Interviewer: This site on a STAS domain-containing protein from Desulfobacteraceae mixes exposed hydrophobic side chains with charges and open backbone groups. How does a nanobody cover the greasy parts while satisfying the polar ones?

The target sequence is: MEIIQENTKGVEIFSVKGSLDSNTSTEFETRIYAALESGQRKLILNLEDLEYISSAGIRVMLKTTKDLKRMEGTVVLCALQDYVKEVFDIAGFDGYLNIEKSLEEAMVKI

The starting nanobody is: QVQLVESGGGLVQPGRSLRLSCAASGYTLSEFVMAWYRQAPGKQRELVASILDDGYINYADSVKGRFTISRDNGKNTVYLQMNSLKPEDTAVYYCNVPQLNYWGQGTQVTVSS

Predicted starting complex, target first:
């Protein structure tokens, strides 16, 4: 797993490559919450290169969405590959997440 | 490959309970989402409940408060406790692992007086 983190116009963008399994999901959550501790409240998760997501990875995204909403911020997921998007759809979690088709659209929405 | 075997279905009267089990073989499922779907005659399959690694559960509105999903990762098994059953709950119930797109063969639940 590789995570590239950048800030553009007050938006913290996490680009995740490879797989979010149990171990890599813990690392991902740590980086997200370090950004929240530093005061970031607008996050984009660019999942263009994410090929697999575990139950733990889904939980991180759901928890982050809920916590940011409580903090009056937002997180937007974008560019899901078809397989990953289908996992969210079949598991019934797509309605709890802010999902956009592309990074460009996520930047507009956020 | 993963095989999923549902059991515990049957014919019951309204207001009664059933407990469905879904046993998995071929994989250890601790990293996977587990879900129950159902399909009534002439209807589309619909999600009943899904469960993450014990941390988060989603229920369809029609079953909230009556059904409880749980999992035992040591037994590679997911359960659906169905209380206060209604005729509308009549369906074939399927378990599913979304990440693997694996579906069981289903178990019939019939709720009728």

Designer: Every structure and effect here is a computed prediction, with no experimental measurement behind it. Numbering runs sequentially along each chain and follows no antibody scheme.

Interviewer: In the nanobody's CDR2, G55 has no steady contact and Y56 rests on target L62. Is G55->E/Y56->F likely to gain or lose affinity?

Designer: Likely to gain, and it becomes the current lead. E55 forms salt bridges with target R59 and K66, while F56 lies against R59, L62 and K63. An acid and a ring plausibly suit this helix's positive tips and greasy stems, though neither replacement is isolated.

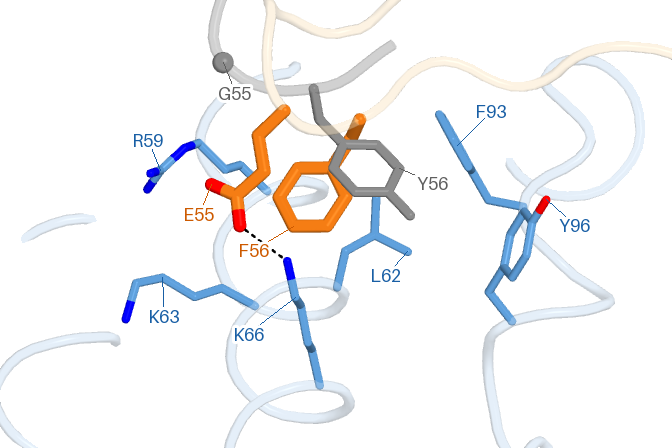
G55->E/Y56->F, with old side chains gray, new ones orange, and target residues including R59, L62 and K66 blue. Only one of the repeated predictions is pictured each time, with dashes for its possible hydrogen bonds; the text follows the consensus of the predictions, so the two can differ.

Interviewer: Binder L52 touches target S55, I58, R59 and F93. What does L52->V do to binding?

Designer: It strengthens predicted binding and is carried forward. Valine keeps those partners except I58. The shorter side chain may fit more comfortably, but the contacts don't explain the gain.

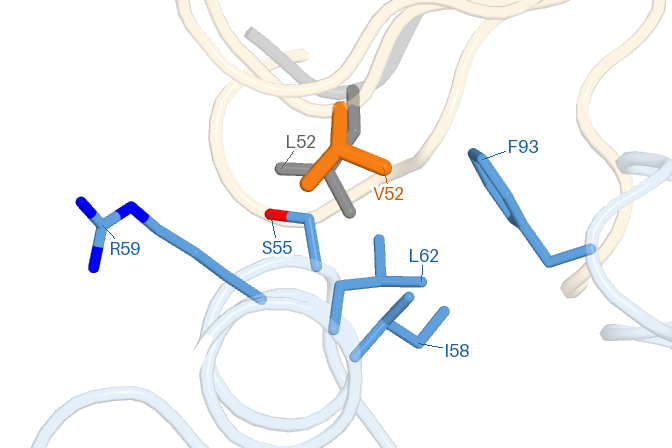
L52->V beside target S55, I58, R59 and F93.

Interviewer: In CDR1, S30's backbone hydrogen-bonds to target S55. Binder F56 now spans target R59, L62, K63 and K66. Does S30->F/F56->I hold on as well as before?

Designer: No, it is predicted to hold less well. F30 keeps the backbone bond, but I56 trades target K63 and K66 for F93, and binder E55 loses its K66 bridge. Losing the broad ring is a plausible cause.

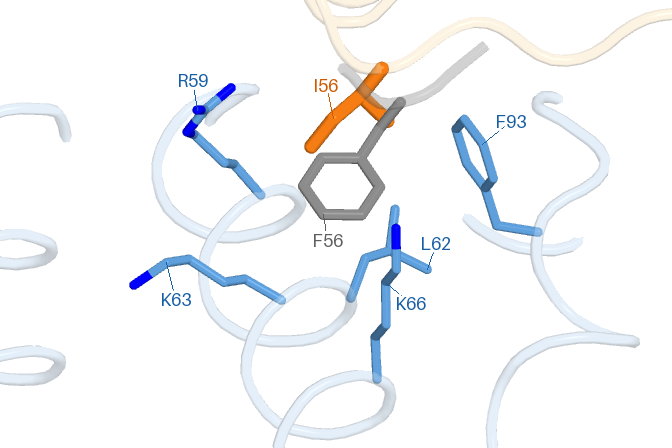
F56->I beside target R59, L62, K63, K66 and F93.

Interviewer: Binder L29 has no steady contact, E31 bonds through its backbone to target S55, and P98 in CDR3 covers target V87, I90 and A91. Is L29->I/E31->G/P98->A likely to strengthen binding?

Designer: No, it is probably neutral, so the current lead stays. I29 finds no partner, G31 keeps the backbone bonds, and A98 touches only I90. New contacts from binder Q99 to target Y52 and I53 may compensate.

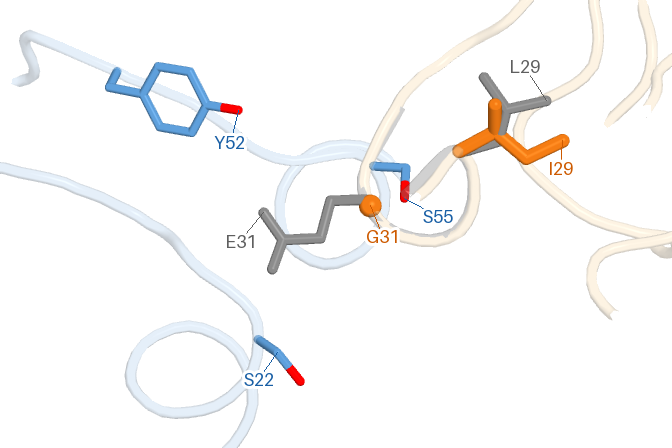
L29->I/E31->G with target S22, Y52 and S55.

Interviewer: From those same contacts, tell me what just E31->G/P98->A does to affinity.

Designer: It leaves predicted affinity about unchanged and isn't kept. Again the backbone bonds survive and A98 reaches only target I90. Comparing the two mutants suggests L29->I matters little.

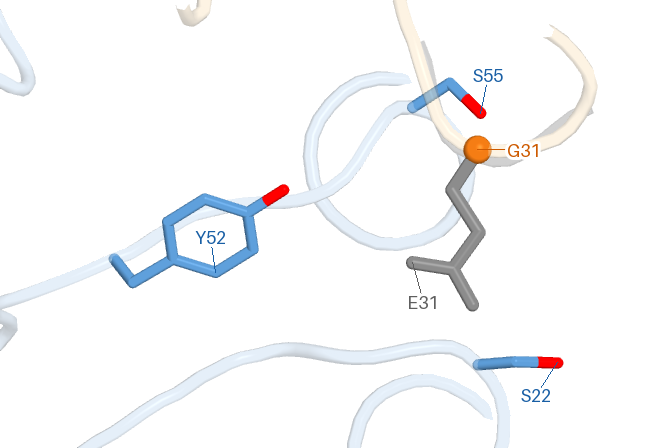
E31->G with target S22, Y52 and S55.

Interviewer: Binder F32 grazes target Y52 and S55, and P98 still covers V87, I90 and A91. How's binding affected by F32->D/P98->V?

Designer: Negatively, by prediction. D32 gains a backbone bond to target S55, but V98 loses A91, and framework Y37 loses its hydrogen bond to the target I90 backbone. Branched valine may disturb the fit, or aspartate may resist shedding water.

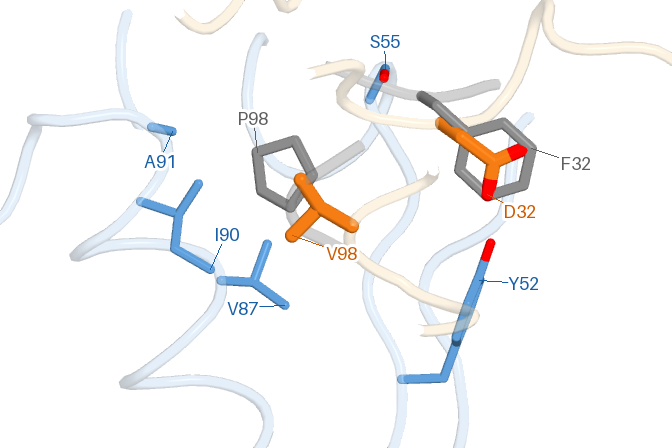
F32->D/P98->V with target Y52, S55, V87, I90 and A91.

Interviewer: Binder E55 pairs with target R59 and K66, and F56 lies along that helix. Assess whether E55->D/F56->L is likely to gain or lose affinity.

Designer: Likely to lose a great deal. D55 has no steady partner, and L56 reaches only target R59 and L62. Aspartate keeps the charge but is a carbon shorter, so reach appears to matter, perhaps at both positions.

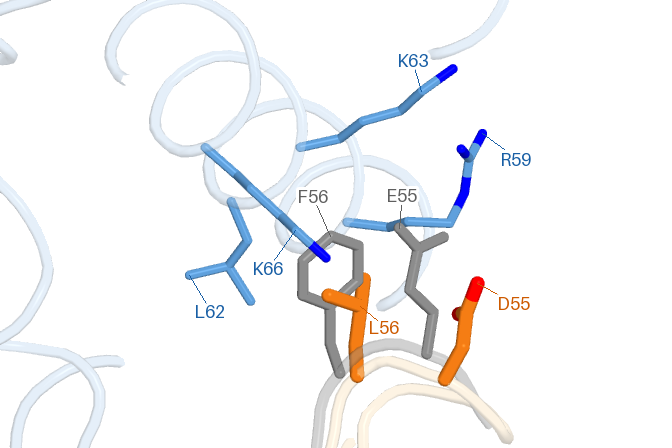
E55->D/F56->L beside target R59, L62, K63 and K66.

Interviewer: Binder S50 touches target A91 and hydrogen-bonds to its backbone. S30 bonds to target S55, and F56 covers the basic helix. What does S30->K/S50->N/F56->A do to binding?

Designer: It greatly weakens predicted binding. No reliable bound arrangement emerges, so there are no new contacts to interpret. Removing the ring and crowding position 50 are both possible causes.

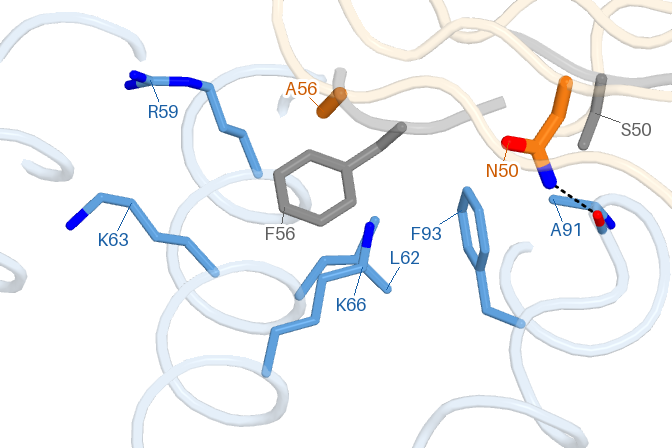
S50->N/F56->A with target R59, L62, K66 and A91.

Interviewer: Back to binder E31 and its backbone bonds to target S55. Does E31->G alone hold on as well as before?

Designer: Yes, about as well in the prediction, and the current lead stands. Glycine makes the same bonds, suggesting that the main chain does the work here.

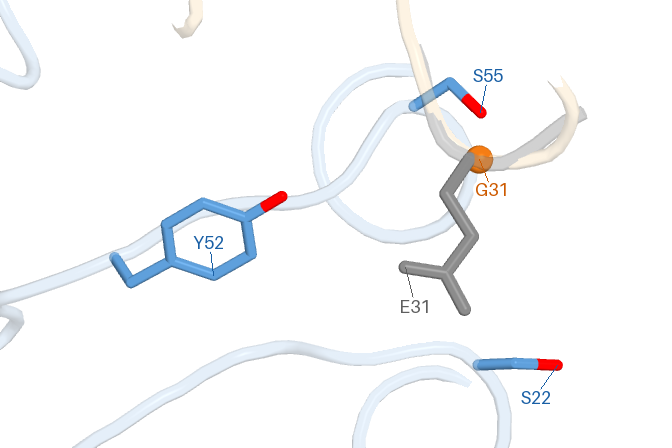
E31->G near target S22, Y52 and S55.

Interviewer: Binder I57 has no steady contact, S30 bonds to target S55, and P98 covers V87, I90 and A91. Is S30->V/I57->T/P98->A likely to strengthen binding?

Designer: Yes, likely, and all three enter the current lead. V30 keeps the backbone bond, T57 brushes target F93, and A98 rests on I90. Binder Q99 gains target Y52 and the I53 backbone, but it does that in a neutral mutant too, so the gain's source is unclear.

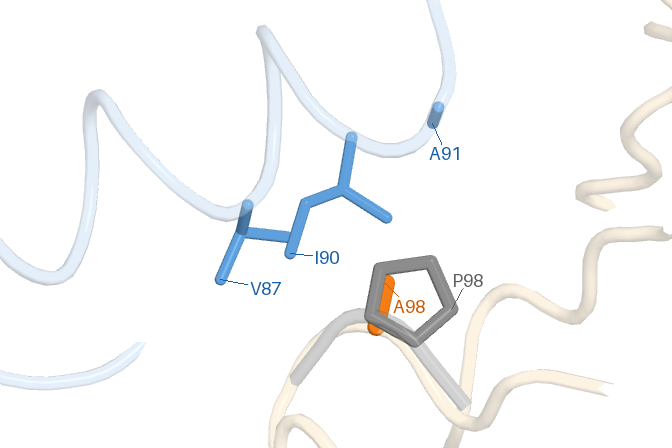
P98->A beside target V87, I90 and A91.

Interviewer: Binder A98 now sits on target I90, while N101 skims E86 and I90. Tell me what A98->E/N101->S does to affinity.

Designer: It lowers predicted affinity sharply. Neither new residue makes steady contact, and binder Y37 and N58 lose bonds to the target backbone. Glutamate probably suits this hydrophobic patch poorly, especially near target E86.

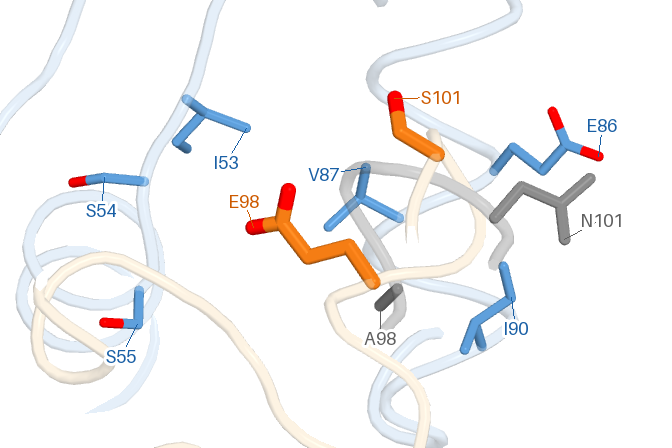
A98->E/N101->S with target E86, V87 and I90.

Interviewer: Binder V33 touches target S55, S50 bonds to A91, and A98 touches I90. How's binding affected by V33->T/S50->I/A98->W?

Designer: Very negatively, as modelled. T33 hydrogen-bonds to target S55, but I50 loses the A91 bond, and W98 meets E86 and V87 instead of I90. Binder Y37's bond also goes. The missing hydroxyl and added bulk could both contribute.

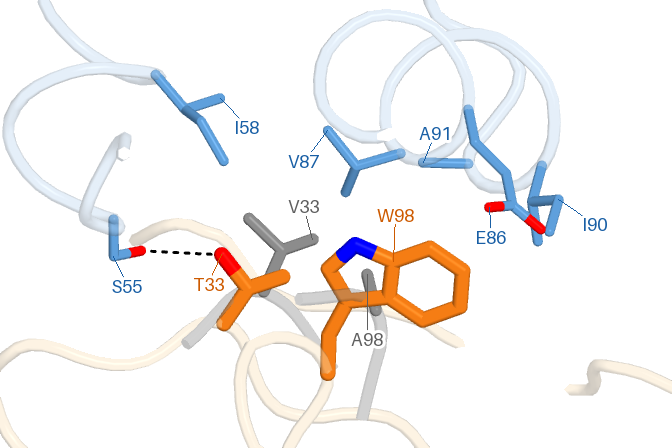
V33->T/A98->W with target S55, E86, V87 and I90.

Interviewer: With binder E31 on target S55, S50 on A91 and A98 on I90, is E31->G/S50->D/A98->P likely to gain or lose affinity?

Designer: Likely to lose heavily. G31 keeps its bonds and P98 touches target I90 and A91, but D50 leaves A91 for F93. The other two exchanges look harmless earlier, so suspicion falls on aspartate, which cannot donate a hydrogen bond to a backbone carbonyl as serine can.

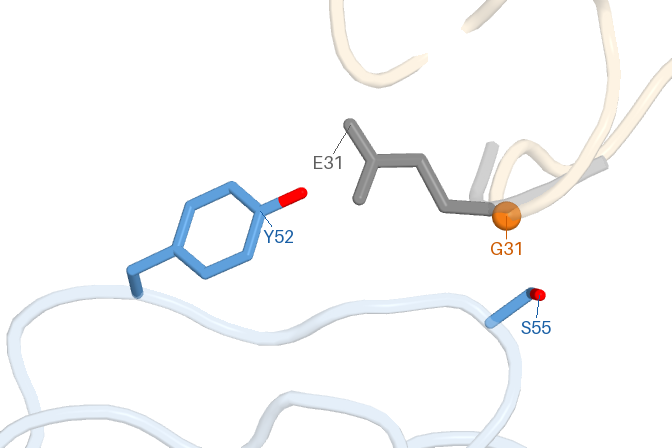
E31->G beside target Y52 and S55.

Interviewer: Binder V30 bonds to target S55, F32 grazes target Y52 and S55, and E55 bridges R59 and K66. What does V30->S/F32->H/E55->P do to binding?

Designer: It is expected to weaken binding severely. S30 and H32 make only glancing contacts, and P55 has no steady partner. Losing the salt bridges seems the likeliest cause, though proline may also distort CDR2.

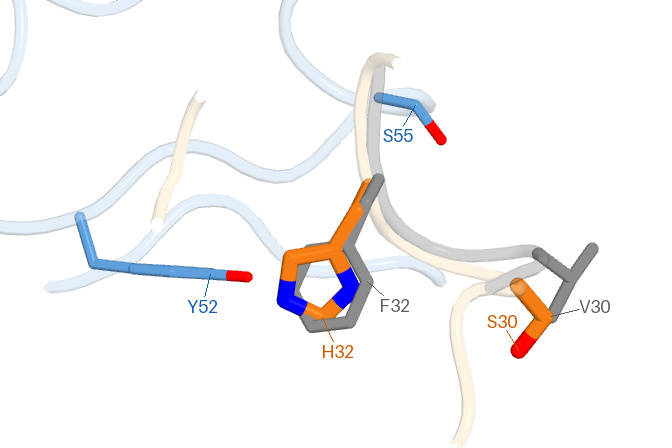
V30->S/F32->H beside target Y52 and S55.

Interviewer: Binder V52 touches target S55, R59 and F93, F56 covers the basic helix, and A98 meets I90. Does V52->L/F56->Y/A98->S hold on as well as before?

Designer: No, its predicted hold is much weaker. L52 adds target I58, but Y56 loses K63 and K66, binder E55 loses K66, and S98 only skims its patch. Restoring the starting residues may shift CDR2, while serine offers target I90 a less hydrophobic partner.

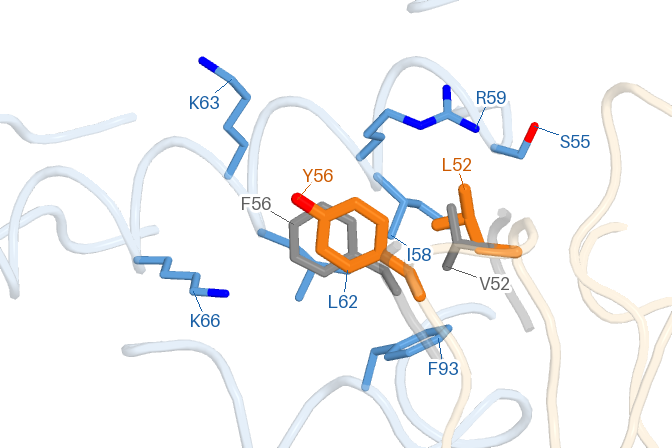
V52->L/F56->Y with target I58, R59, L62, K63 and K66.

Interviewer: Binder F56 lies over target R59, L62, K63 and K66, and N101 brushes E86 and I90. Is F56->K/N101->P likely to strengthen binding?

Designer: No, it probably weakens it greatly. K56 keeps only target L62 and brings positive charge near K66, while P101 has no steady contact. Binder Y37's bond disappears again. Repulsion and lost packing are plausible causes, alongside any effect of proline on CDR3.

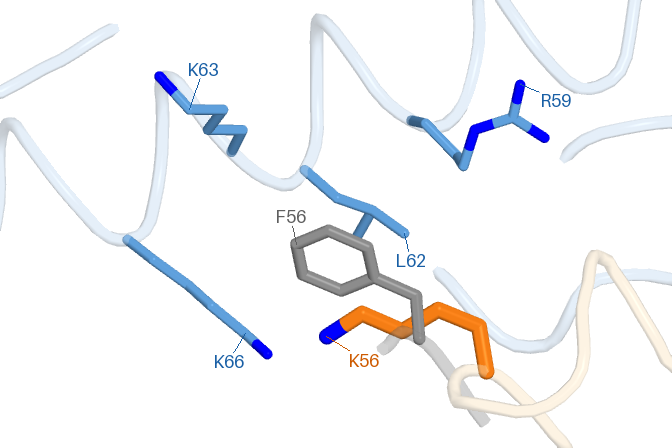
F56->K beside target R59, L62, K63 and K66.

Interviewer: Binder N58 bonds to the target backbone at A91 and G92 and touches F93. Binder N96 grazes target I90, and L29 has no partner. Tell me what L29->I/N58->F/N96->S does to affinity.

Designer: It raises predicted affinity, and this mutant becomes the current lead. F58 nestles against target L62, F93 and Y96, while contacts at binder positions 29 and 96 stay as they are. Binder V52 gains target I58 and L62, and N101 bonds to E86. Broader hydrophobic coverage may outweigh the lost hydrogen bonds, but no replacement is isolated.

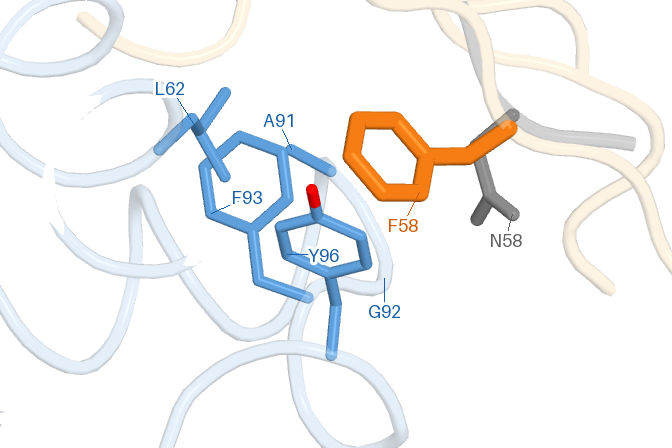
N58->F with target L62, A91, G92, F93 and Y96.

Interviewer: With binder F58 on that hydrophobic cluster and S96 grazing target I90, how's binding affected by F58->E/S96->M?

Designer: It isn't, really, by prediction, so the current lead stays. E58 lies against target G92 and F93, and M96 makes fuller contact with I90. Methionine may offset the lost packing, or the ring may matter less than its contacts suggest.

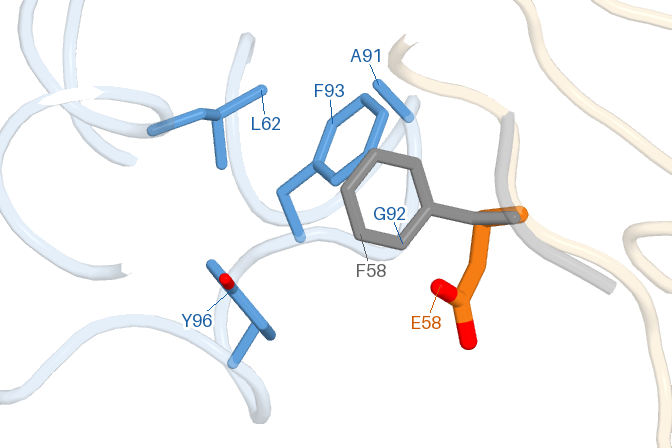
F58->E with target L62, G92, F93 and Y96.

Interviewer: Which design comes out best overall?

Designer: The one carrying L29->I/S30->V/L52->V/G55->E/Y56->F/I57->T/N58->F/N96->S/P98->A. It is predicted to bind far better than the start, with a confidently modelled interface.

Its sequence is: QVQLVESGGGLVQPGRSLRLSCAASGYTIVEFVMAWYRQAPGKQRELVASIVDDEFTFYADSVKGRFTISRDNGKNTVYLQMNSLKPEDTAVYYCSVAQLNYWGQGTQVTVSS

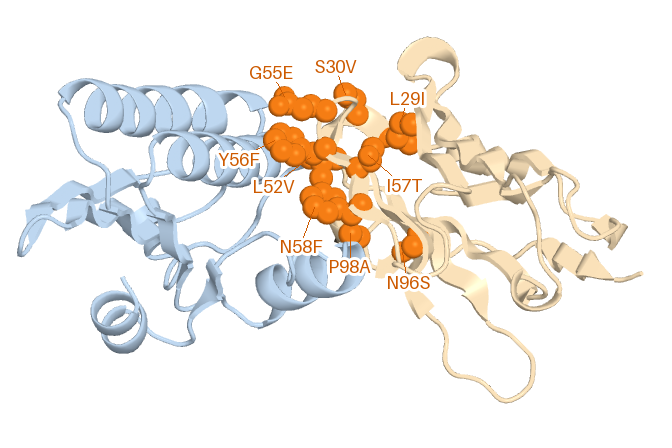
The final complex, with the target pale blue, the binder pale orange, and side chains that differ from the start as orange spheres.

Interviewer: So what does this target want from a binder?

Designer: The predictions favor a CDR2 that matches the basic helix: glutamate at 55, long enough to reach target R59 and K66, phenylalanine at 56 across the helix face, and valine over leucine at 52. Phenylalanine at 58 suits target L62, F93 and Y96, though it isn't indispensable.

They also favor keeping hydrogen bonds to the target backbone, from binder Y37 to I90, S50 to A91 and Q99 to I53. Binder position 98 does best with compact alanine or proline, while 30 and 31 meet target S55 through their backbones.

The things to avoid, all inferred from combined replacements, are a shorter acid or proline at binder position 55, an aliphatic or positive residue at 56, loss of serine at 50, and bulk or charge at 98.